# Side-Chain Swaps at the Interface of a Nanobody with RecX

The target is the regulatory protein RecX: MKSNDFESLYRRAGAYCARRETCRGDLEKKFRAADIDPDLIDRVLQRLEDEKFIDEQRYARAFVHDKAAFARWGRIKIRNALRLKGISRENIAIALEEEIDEKTYRQTLRDLLAAKLRTLKFDPSDRRATYLAAQKLARFAASRGFEAEAVFSEIDHLSAL

The starting binder is a nanobody, numbered sequentially along its chain: QVQLQESGGGLVQPGGSLRLSCSASGSTFIFSAMGWYRQALGKQRELVANIRYNGYTYYIDSVKGRFTISRDNAKNMVYLQMNSLKPEDTAVYFCNALLYYLDSDDDDYDYWGQGTQVTVSS

Predicted complex (target, then binder):
């Protein structure tokens, strides 16, 4: 592999990593999509990790923070996305524990459920319609990755149901 | 609407120091990254230093050990302490704030200040 090819890719990748947190898996995908030689990809990725341009635990923590705070995802969705990126089970668990405040997490879920409830049209005096509305809320929260126990607990506290 | 305002530029002798400051107004959220770019006469704008919300920093080789970037997330401020200044550091320095969401199809949002002149001349 030519030295100039390595240096060029390394410099470009380093500049990218300087501005954006990324992980090995995502960066490898970008390089493969650009039809870059696999041996060159591996050498550059290893150098980037060695020099801490990429770091699995740092990425996992940034991802959890970003998705919990801004995308308002539940833990299940966050965990699954990180696993698809090849992040280790241990680093995922640490990131979820350190970056999610339980009080804030539950408030986010309650706010999401309350807002979703306001969009539903149903007869609150009809037991079947009320039951179906609760099911719609549960499916909505589950699709955002919230744990079933938390979801049902918060639905039970909604007075309109 | 986000607005970035730089301050702290000026004329200084070689070996001197300057501290650049940049405040971001019109925002209620923490930017993913904030940084400093510079553009010398006749050259392209280049990254100088970058700092992420979690404190991770990056510097180009020519400024390592001489420049220190820091940020205050609560005040939406970013700072660049420039020591041991050299004539080749002469440029307009621009503050940048970057907002993005990890693993998202949404475009990044870049915000730029108007720049502050730094001149290192004997």
């Amino acid at each position: 592999m030519k030295s100039n090819d390595f240096e060029s890719l390394y410099r470009r990748a380093g500049a990218y990593c300087a501005r954006r947190e990324t992980c090995r898996g995502d960066l490898e995908k970008k390089f493969r999509a650009a039809d870059i030689d696999p041996d060159l990809i591996d050498r550059v990725l290893q150098r980037l990790e060695d020099e801490k341009f990429i770091d699995e635990q740092r990425y996992a923590r940034a991802f959890v923070h970003d998705k919990a705070a801004f995308a308002r995802w539940g833990r299940i969705k966050i965990r699954n996305a990180l696993r698809l990126k090849g992040i280790s089970r241990e680093n995922i668990a640490i990131a979820l524990e350190e970056e999610i405040d339980e009080k804030t997490y539950r408030q986010t879920l309650r706010d999401l459920l309350a807002a979703k409830l306001r969009t539903l049209k149903f007869d609150p005096s009809d037991r079947r319609a009320t039951y179906l509305a609760a099911q719609k809320l549960a499916r909505f929260a589950a699709s955002r990755g919230f744990e079933a126990e938390a979801v049902f607990s918060e639905i039970d506290h909604l007075s309109a149901l | 609407q986000v607005q970035l305002q730089e301050s702290g530029g000026g004329l200084v002798q070689p070996g001197g120091s300057l501290r650049l400051s940049c405040s971001a107004s019109g925002s209620t959220f923490i930017f993913s990254a904030m940084g400093w770019y510079r553009q010398a006469l006749g050259k392209q704008r280049e990254l100088v230093a970058n700092i992420r919300y979690n404190g991770y920093t990056y510097y180009i080789d020519s400024v390592k050990g001489r420049f220190t970037i820091s940020r205050d997330n609560a005040k939406n401020m970013v700072y660049l302490q420039m020591n041991s200044l050299k004539p080749e550091d002469t440029a307009v320095y621009f503050c940048n704030a970057l907002l993005y969401y990890l693993d998202s199809d949404d475009d990044d949002y870049d915000y730029w200040g108007q720049g502050t002149q730094v001149t290192v001349s004997s």

All structures and effects on binding described here are predicted by computation, and none has been measured.

## Aromatic and charged contacts of CDR2 and CDR3

The first candidate swaps R to Y at position 52, Y to L at position 101 and D to Y at position 108. Binder R52 forms a salt bridge with target E21, hydrogen-bonds to the C17 backbone and lies near the like charge of R58. Binder Y101 rests against target D66 and F70, while binder D108 pairs with target R20. The combination is predicted to be strongly deleterious. No reliable pose emerges to explain why, and the starting design remains the template, the best design so far on which each candidate is built.

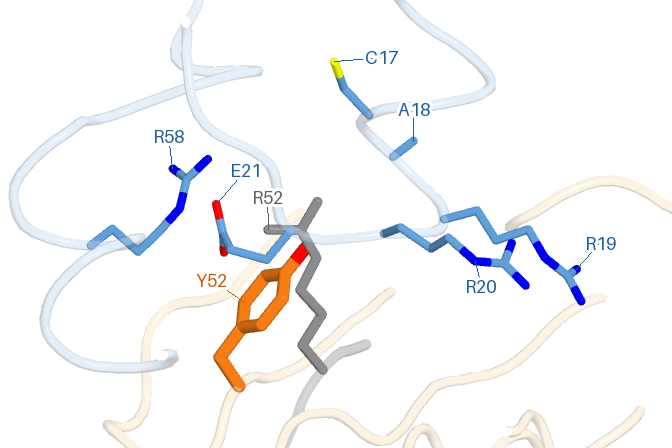
The swap of R to Y at position 52 near target C17, E21 and R58, with the old side chain gray, the new one orange and target residues blue. These views use one predicted model apiece and draw its polar contacts as dashes; the text goes by what most predictions agree on, which may be fewer bonds.

The next candidate changes L to F at position 98 and L to A at position 102. Binder L98 lies against target R19, and binder L102 fits among target E21, Y59, A62, F63 and D66. The pair is computed to be unfavorable, with an uncertain pose. Alanine may leave that hollow underfilled, although crowding by phenylalanine is also possible.

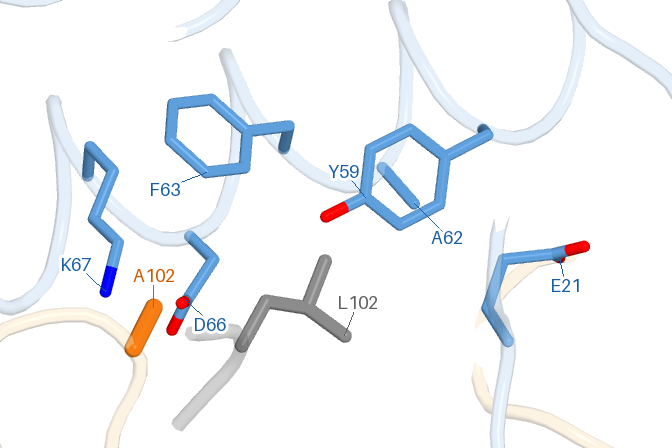
L to A at position 102, overlaid on the template's pose, among target Y59, A62, F63 and D66.

Another candidate combines R to A at position 52, Y to F at position 58 and L to D at position 98. The outgoing arginine pairs with target E21, the tyrosine covers target A18 and F53, and the leucine touches target R19. By the score the result is far inferior, and it cannot be placed with confidence. Partly burying an aspartate may be costly, but its effect is not isolated.

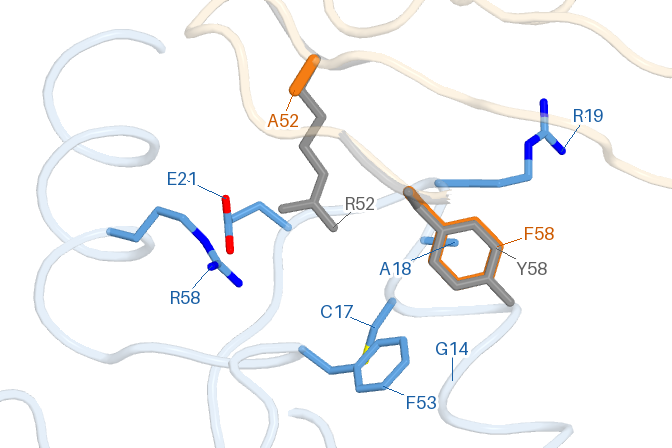
R to A at position 52 and Y to F at position 58, overlaid on the template's pose, near target A18, E21 and F53.

N to L at position 50 comes with Y to L at position 58 and Y to F at position 101. Binder N50 hydrogen-bonds to the backbone of target A18, while the tyrosines meet target A18 and F53, and D66 and F70, respectively. These swaps are predicted to impair binding and yield no dependable pose. Leucine's side chain cannot make the asparagine's hydrogen bond, which may contribute.

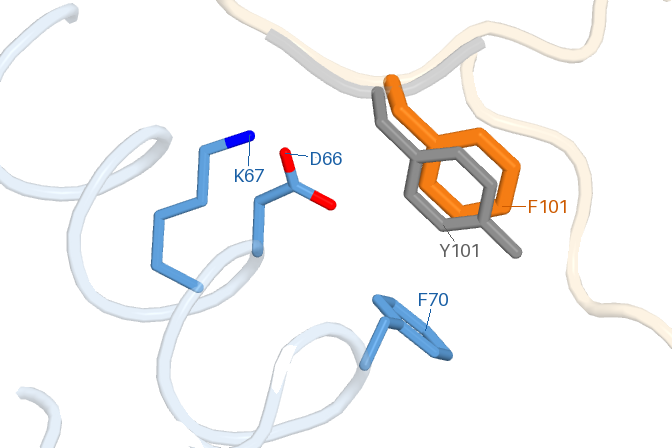
Y to F at position 101 beside target D66, K67 and F70.

A lone swap, D to E at position 103, lengthens a residue that pairs with target K85, touches F63 and sits near the like charge of D26. It is predicted to be deleterious, and the pose is unresolved. Since the charge is conserved, side-chain length or local loop geometry probably matters here.

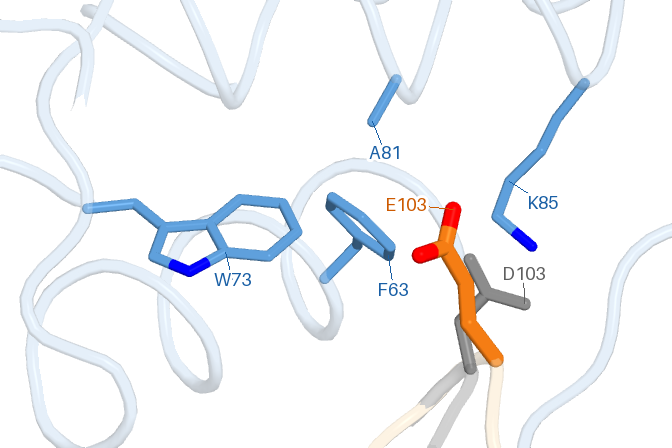
D to E at position 103 near target F63, W73 and K85.

R to T at position 52 removes the arginine that pairs with target E21, bonds to the C17 backbone and approaches R58. The swap is predicted to be neutral and is not kept. Threonine only grazes E21, while binder Y53 gains contact with target A62, and binder Y56 with target K52. The salt bridge thus seems dispensable, perhaps because repulsion from target R58 offsets it.

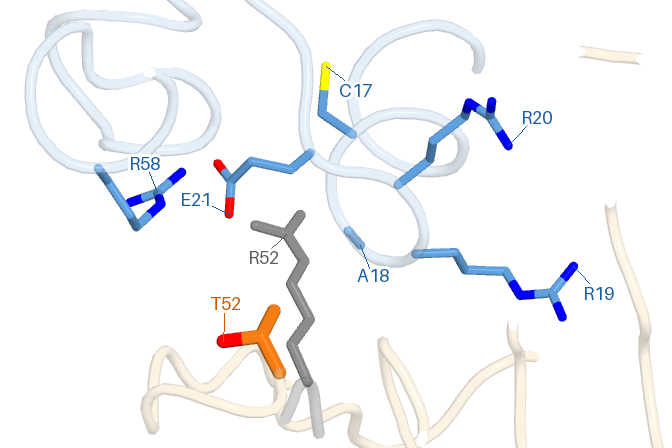
R to T at position 52 near target C17, E21 and R58.

Y to N at position 101 and D to Y at position 110 replace a ring lying on target D66 and F70 and an acid paired with target R19. This candidate is inferior by the score, and its placement is unreliable. Losing the salt bridge is a plausible cause, though the swaps cannot be separated.

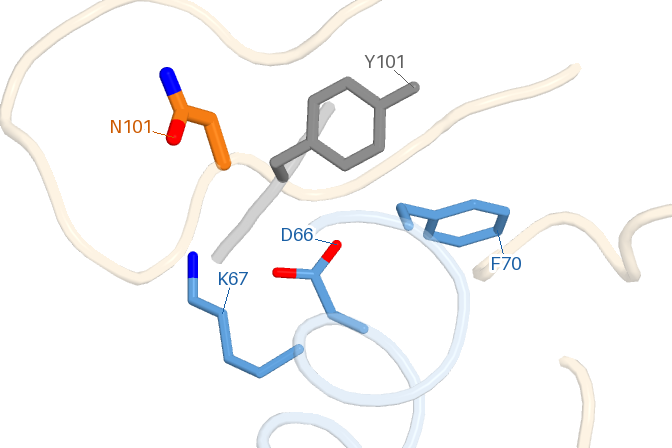
Y to N at position 101 beside target D66, K67 and F70.

## Around target C17 to E21 and the neighboring helix

Y to W at position 56 enlarges a CDR2 residue that leans on target R58 and hydrogen-bonds to the backbone of target K52. The swap is predicted to improve binding and enters the template. Tryptophan keeps the R58 contact and reaches target A18, suggesting that the broader ring covers this surface better, even though the hydrogen bond is absent from this model.

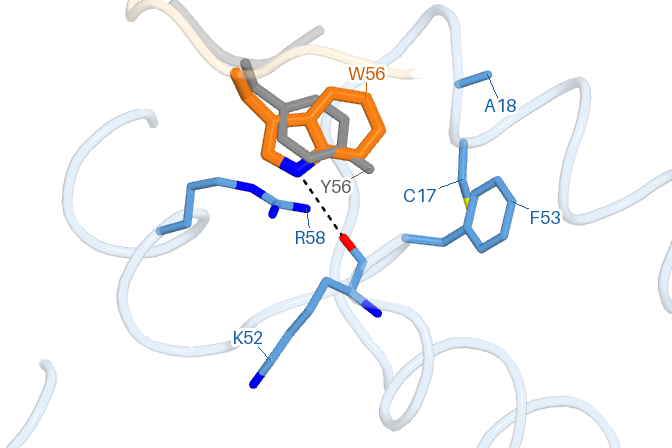
Y to W at position 56 among target A18, K52, F53 and R58.

In CDR3, Y to K at position 100 replaces a ring that lies along target R20 and hydrogen-bonds to the E21 backbone. The change is computed to be highly unfavorable, leaving no trustworthy pose. Lysine may suffer both from losing these contacts and from bringing positive charge near target R19 and R20, at least in this version of the loop.

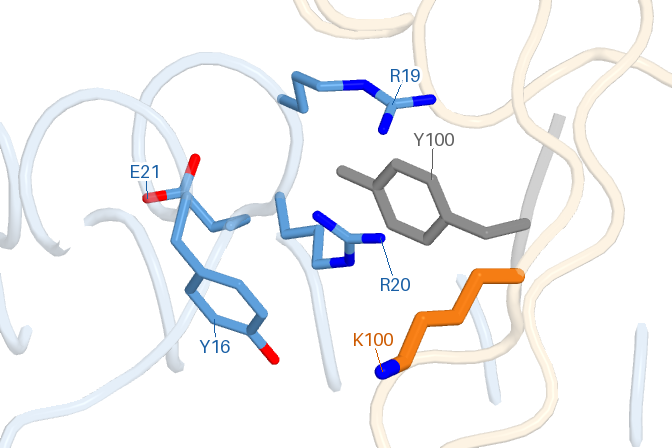
Y to K at position 100 near target Y16, R19, R20 and E21.

I to L at position 30 alters a CDR1 residue with no persistent target contact. The score is essentially unchanged, and the template keeps isoleucine. Leucine also fails to engage the target, which probably explains the indifference.

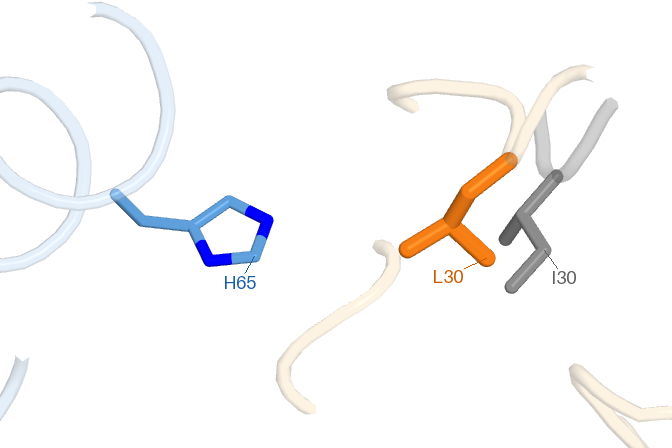
I to L at position 30, shown with target H65.

Y to F at position 100 retains the ring that meets target R20 but removes the hydroxyl directed at the E21 backbone. This is predicted to impair binding. Phenylalanine still touches R20, but the bond to E21 disappears, as does that between binder N96 and target R19. The hydroxyl appears to help seat an aromatic residue here.

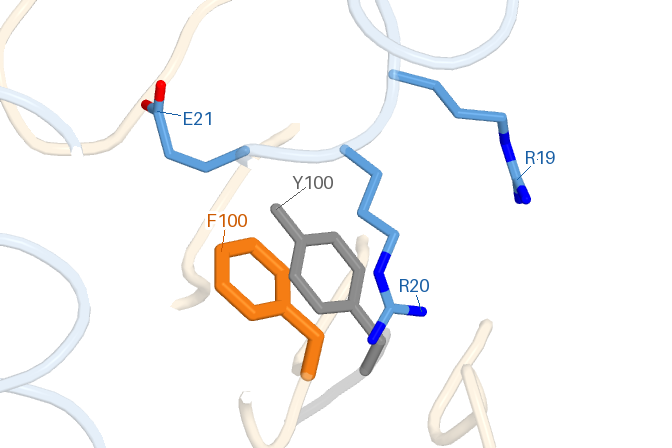
Y to F at position 100 beside target R19, R20 and E21.

D to E at position 110 extends the acid paired with target R19. The predicted effect is neutral, so aspartate stays. Glutamate preserves the salt bridge, implying that charge matters more than exact reach at this site.

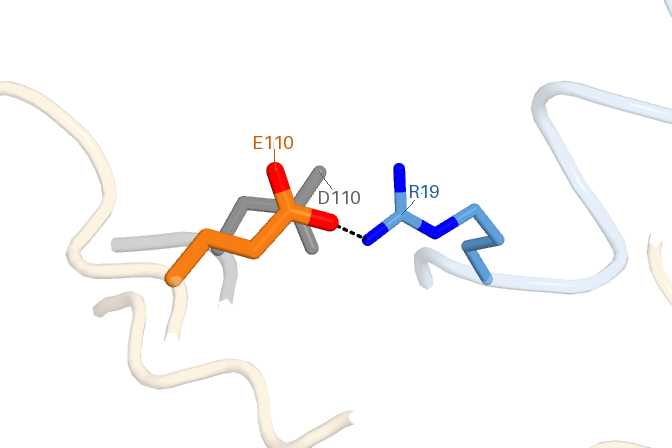
D to E at position 110 opposite target R19.

The following candidate joins F to G at position 29, R to T at position 52 and N to I at position 54. Binder F29 has no stable contact, and N54 only brushes target E21 and R58. Binder R52 pairs with target E21 and bonds to the C17 and R20 backbones, still close to R58. The set is predicted to be beneficial and becomes the template. Binder T52 now hydrogen-bonds to target E21, I54 lies against target R58 and R61, and W56 gains target C17, while G29 remains unengaged. Because threonine alone is neutral on the earlier template, the gain may come from isoleucine meeting the aliphatic stems of the arginines, although no candidate isolates it.

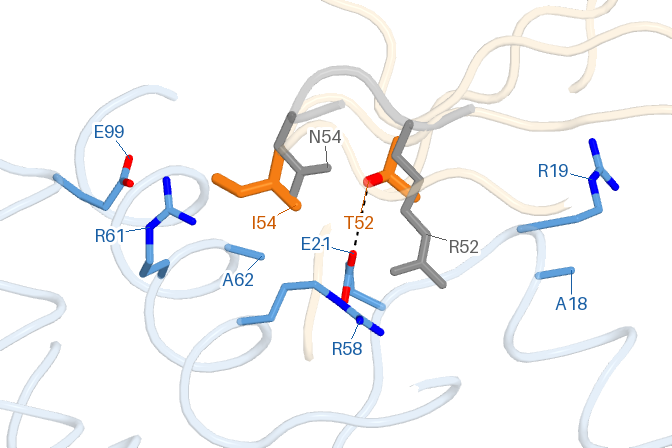
R to T at position 52 and N to I at position 54 near target E21, R58 and R61.

## The target's R58 to A71 helix and adjacent contacts

I to L at position 30 returns alongside Y to R at position 100 and Y to P at position 101. In the template, I30 skims target F70, Y101 rests on it, and Y100 contacts target R20 and the E21 backbone. The candidate is superior by the score, and all three swaps carry forward. Binder L30 now covers target H65, D66 and F70, whereas P101 scarcely reaches target D66 and K67. Binder N50 gains a bond to the target R19 backbone and T52 meets target R20, but L102 loses its packing against target Y59 and D66. Proline may reshape CDR3 and make room for L30. Binder R100 sits near the like charge of target R20, so its contacts do not explain why it is tolerated where lysine is not.

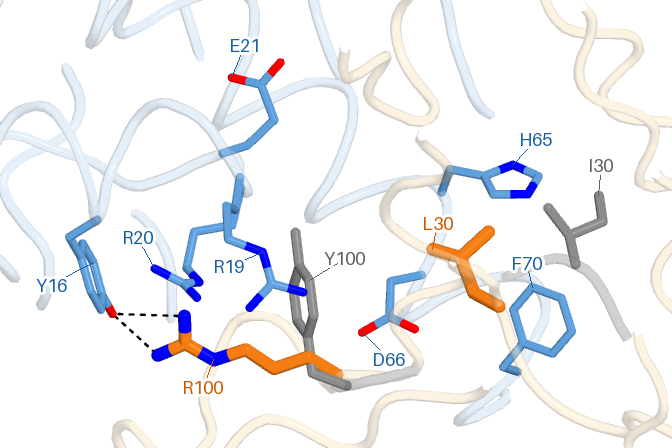
Y to R at position 100 and I to L at position 30 with target R20, E21, H65, D66 and F70.

L to I at position 30 is then paired with W to F at position 56. The leucine covers target H65, D66 and F70, and the tryptophan by now spans target C17, A18, K52, F53 and R58, with a hydrogen bond to the K52 backbone. The pair is predicted to impair binding severely, and no credible pose remains. Phenylalanine is smaller and lacks the indole's donor, while isoleucine branches closer to the backbone, so either could spoil the fit.

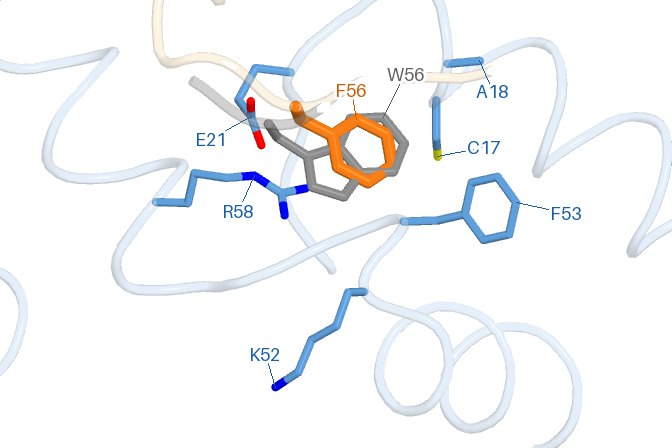
W to F at position 56 among target C17, A18, K52, F53 and R58.

A to G at position 33 trims a CDR1 residue in marginal contact with target R19. The swap is computed to be favorable and is retained. Glycine's own contact stays marginal, but binder N50, L98 and L102 gain packing against target A18, R20 and F70, respectively. Binder L30 loses target H65, and W56 loses target C17. Removing the methyl group may let the surrounding residues settle differently.

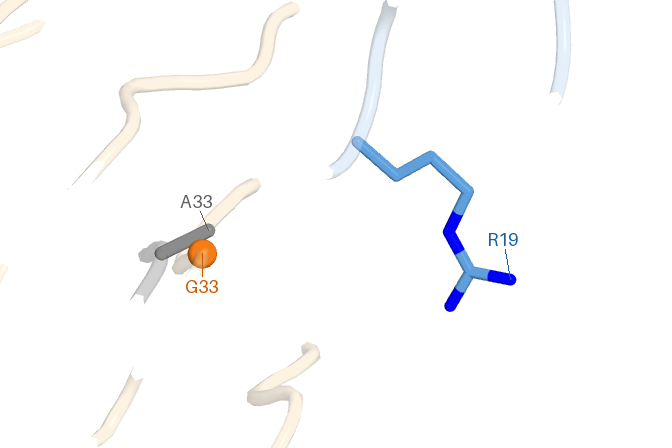
A to G at position 33 beside target R19.

Y to R at position 53 accompanies D to E at position 105. Binder Y53 both rests on target H65 and hydrogen-bonds to it, whereas D105 has no lasting contact. The outcome is predicted to be strongly deleterious. Yet the arginine forms a salt bridge with target D66 and touches F70, binder I54 gains target E21, and E105 stays unengaged. The new contacts may be poor compensation for losing the ring at H65, though an indirect effect of position 105 cannot be excluded.

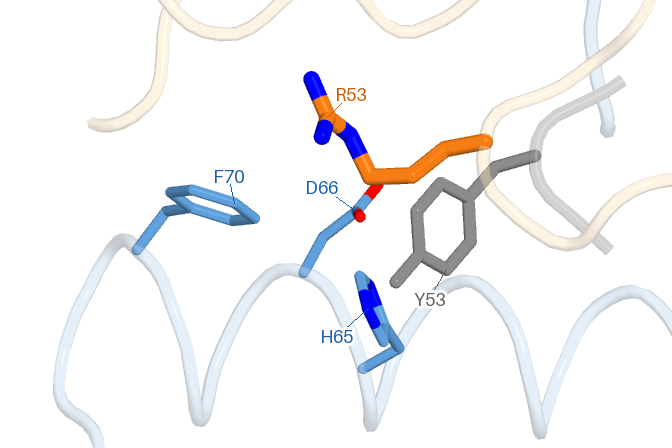
Y to R at position 53 near target H65, D66 and F70.

I to L at position 54 and Y to V at position 58 alter residues lying on target R58, R61 and A62, and on target A18 and F53, respectively. Together they are predicted to improve binding, and both are kept. Leucine retains R61 and A62, and valine still reaches A18 and F53. Binder Y53 gains target F70 but loses its hydrogen bond to H65, W56 exchanges target K52 for C17, and L102 moves from target F70 to A71. This suggests a general repacking that cannot be credited to either swap alone.

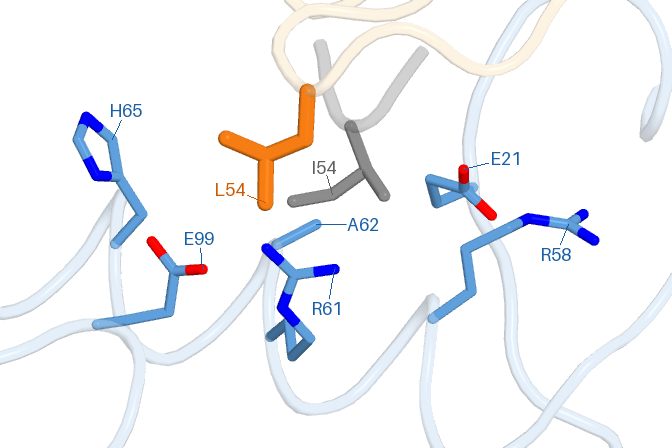
I to L at position 54 near target R58, R61, A62 and H65.

## The interface as a whole

This last candidate is the best overall, far superior to the starting design by the score, and its predicted interface is confident. It carries G29, L30, G33, T52, L54, W56, V58, R100 and P101.

Its sequence is: QVQLQESGGGLVQPGGSLRLSCSASGSTGLFSGMGWYRQALGKQRELVANITYLGWTVYIDSVKGRFTISRDNAKNMVYLQMNSLKPEDTAVYFCNALLRPLDSDDDDYDYWGQGTQVTVSS

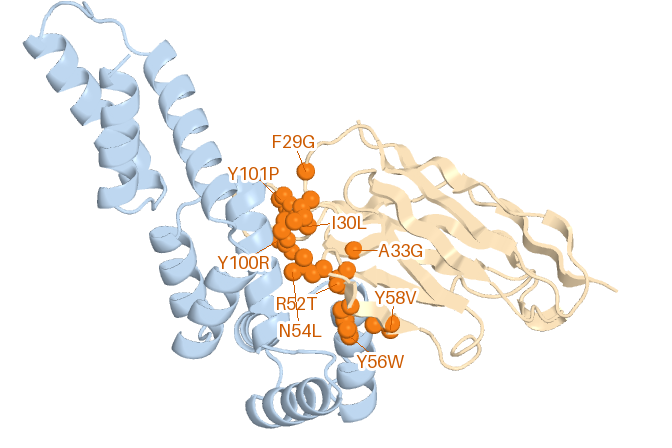
The final complex, with the target pale blue, the binder pale orange and side chains that differ from the start as orange spheres.

The predictions favor a binder that surrounds target R19 with polar partners: hydrogen bonds from Y37, N50 and N96, and an acid of either length at position 110, with L98 packed alongside. Next to this, they favor tryptophan at position 56 over target C17, A18, F53 and R58, and glycine at position 33. Both are supported by single swaps.

Evidence from combined swaps favors a small polar residue at position 52 facing target E21, aliphatic residues at positions 30 and 54 along the target helix, valine at position 58, and a retained tyrosine at position 53 against target H65. In the final CDR3, R100 touches target D66, L102 meets target A71, D103 hydrogen-bonds to target W73 and D107 pairs with target K30.

The predictions disfavor lengthening binder D103 or swapping Y100 alone to lysine or phenylalanine; arginine there is supported only in the company of L30 and P101. Candidates that shrink W56 or L102, replace N50, Y53 or L98, or remove the acid at position 110 also fare poorly, although each carries other swaps. Beyond target R19, the predictions appear to reward close packing more dependably than an added salt bridge.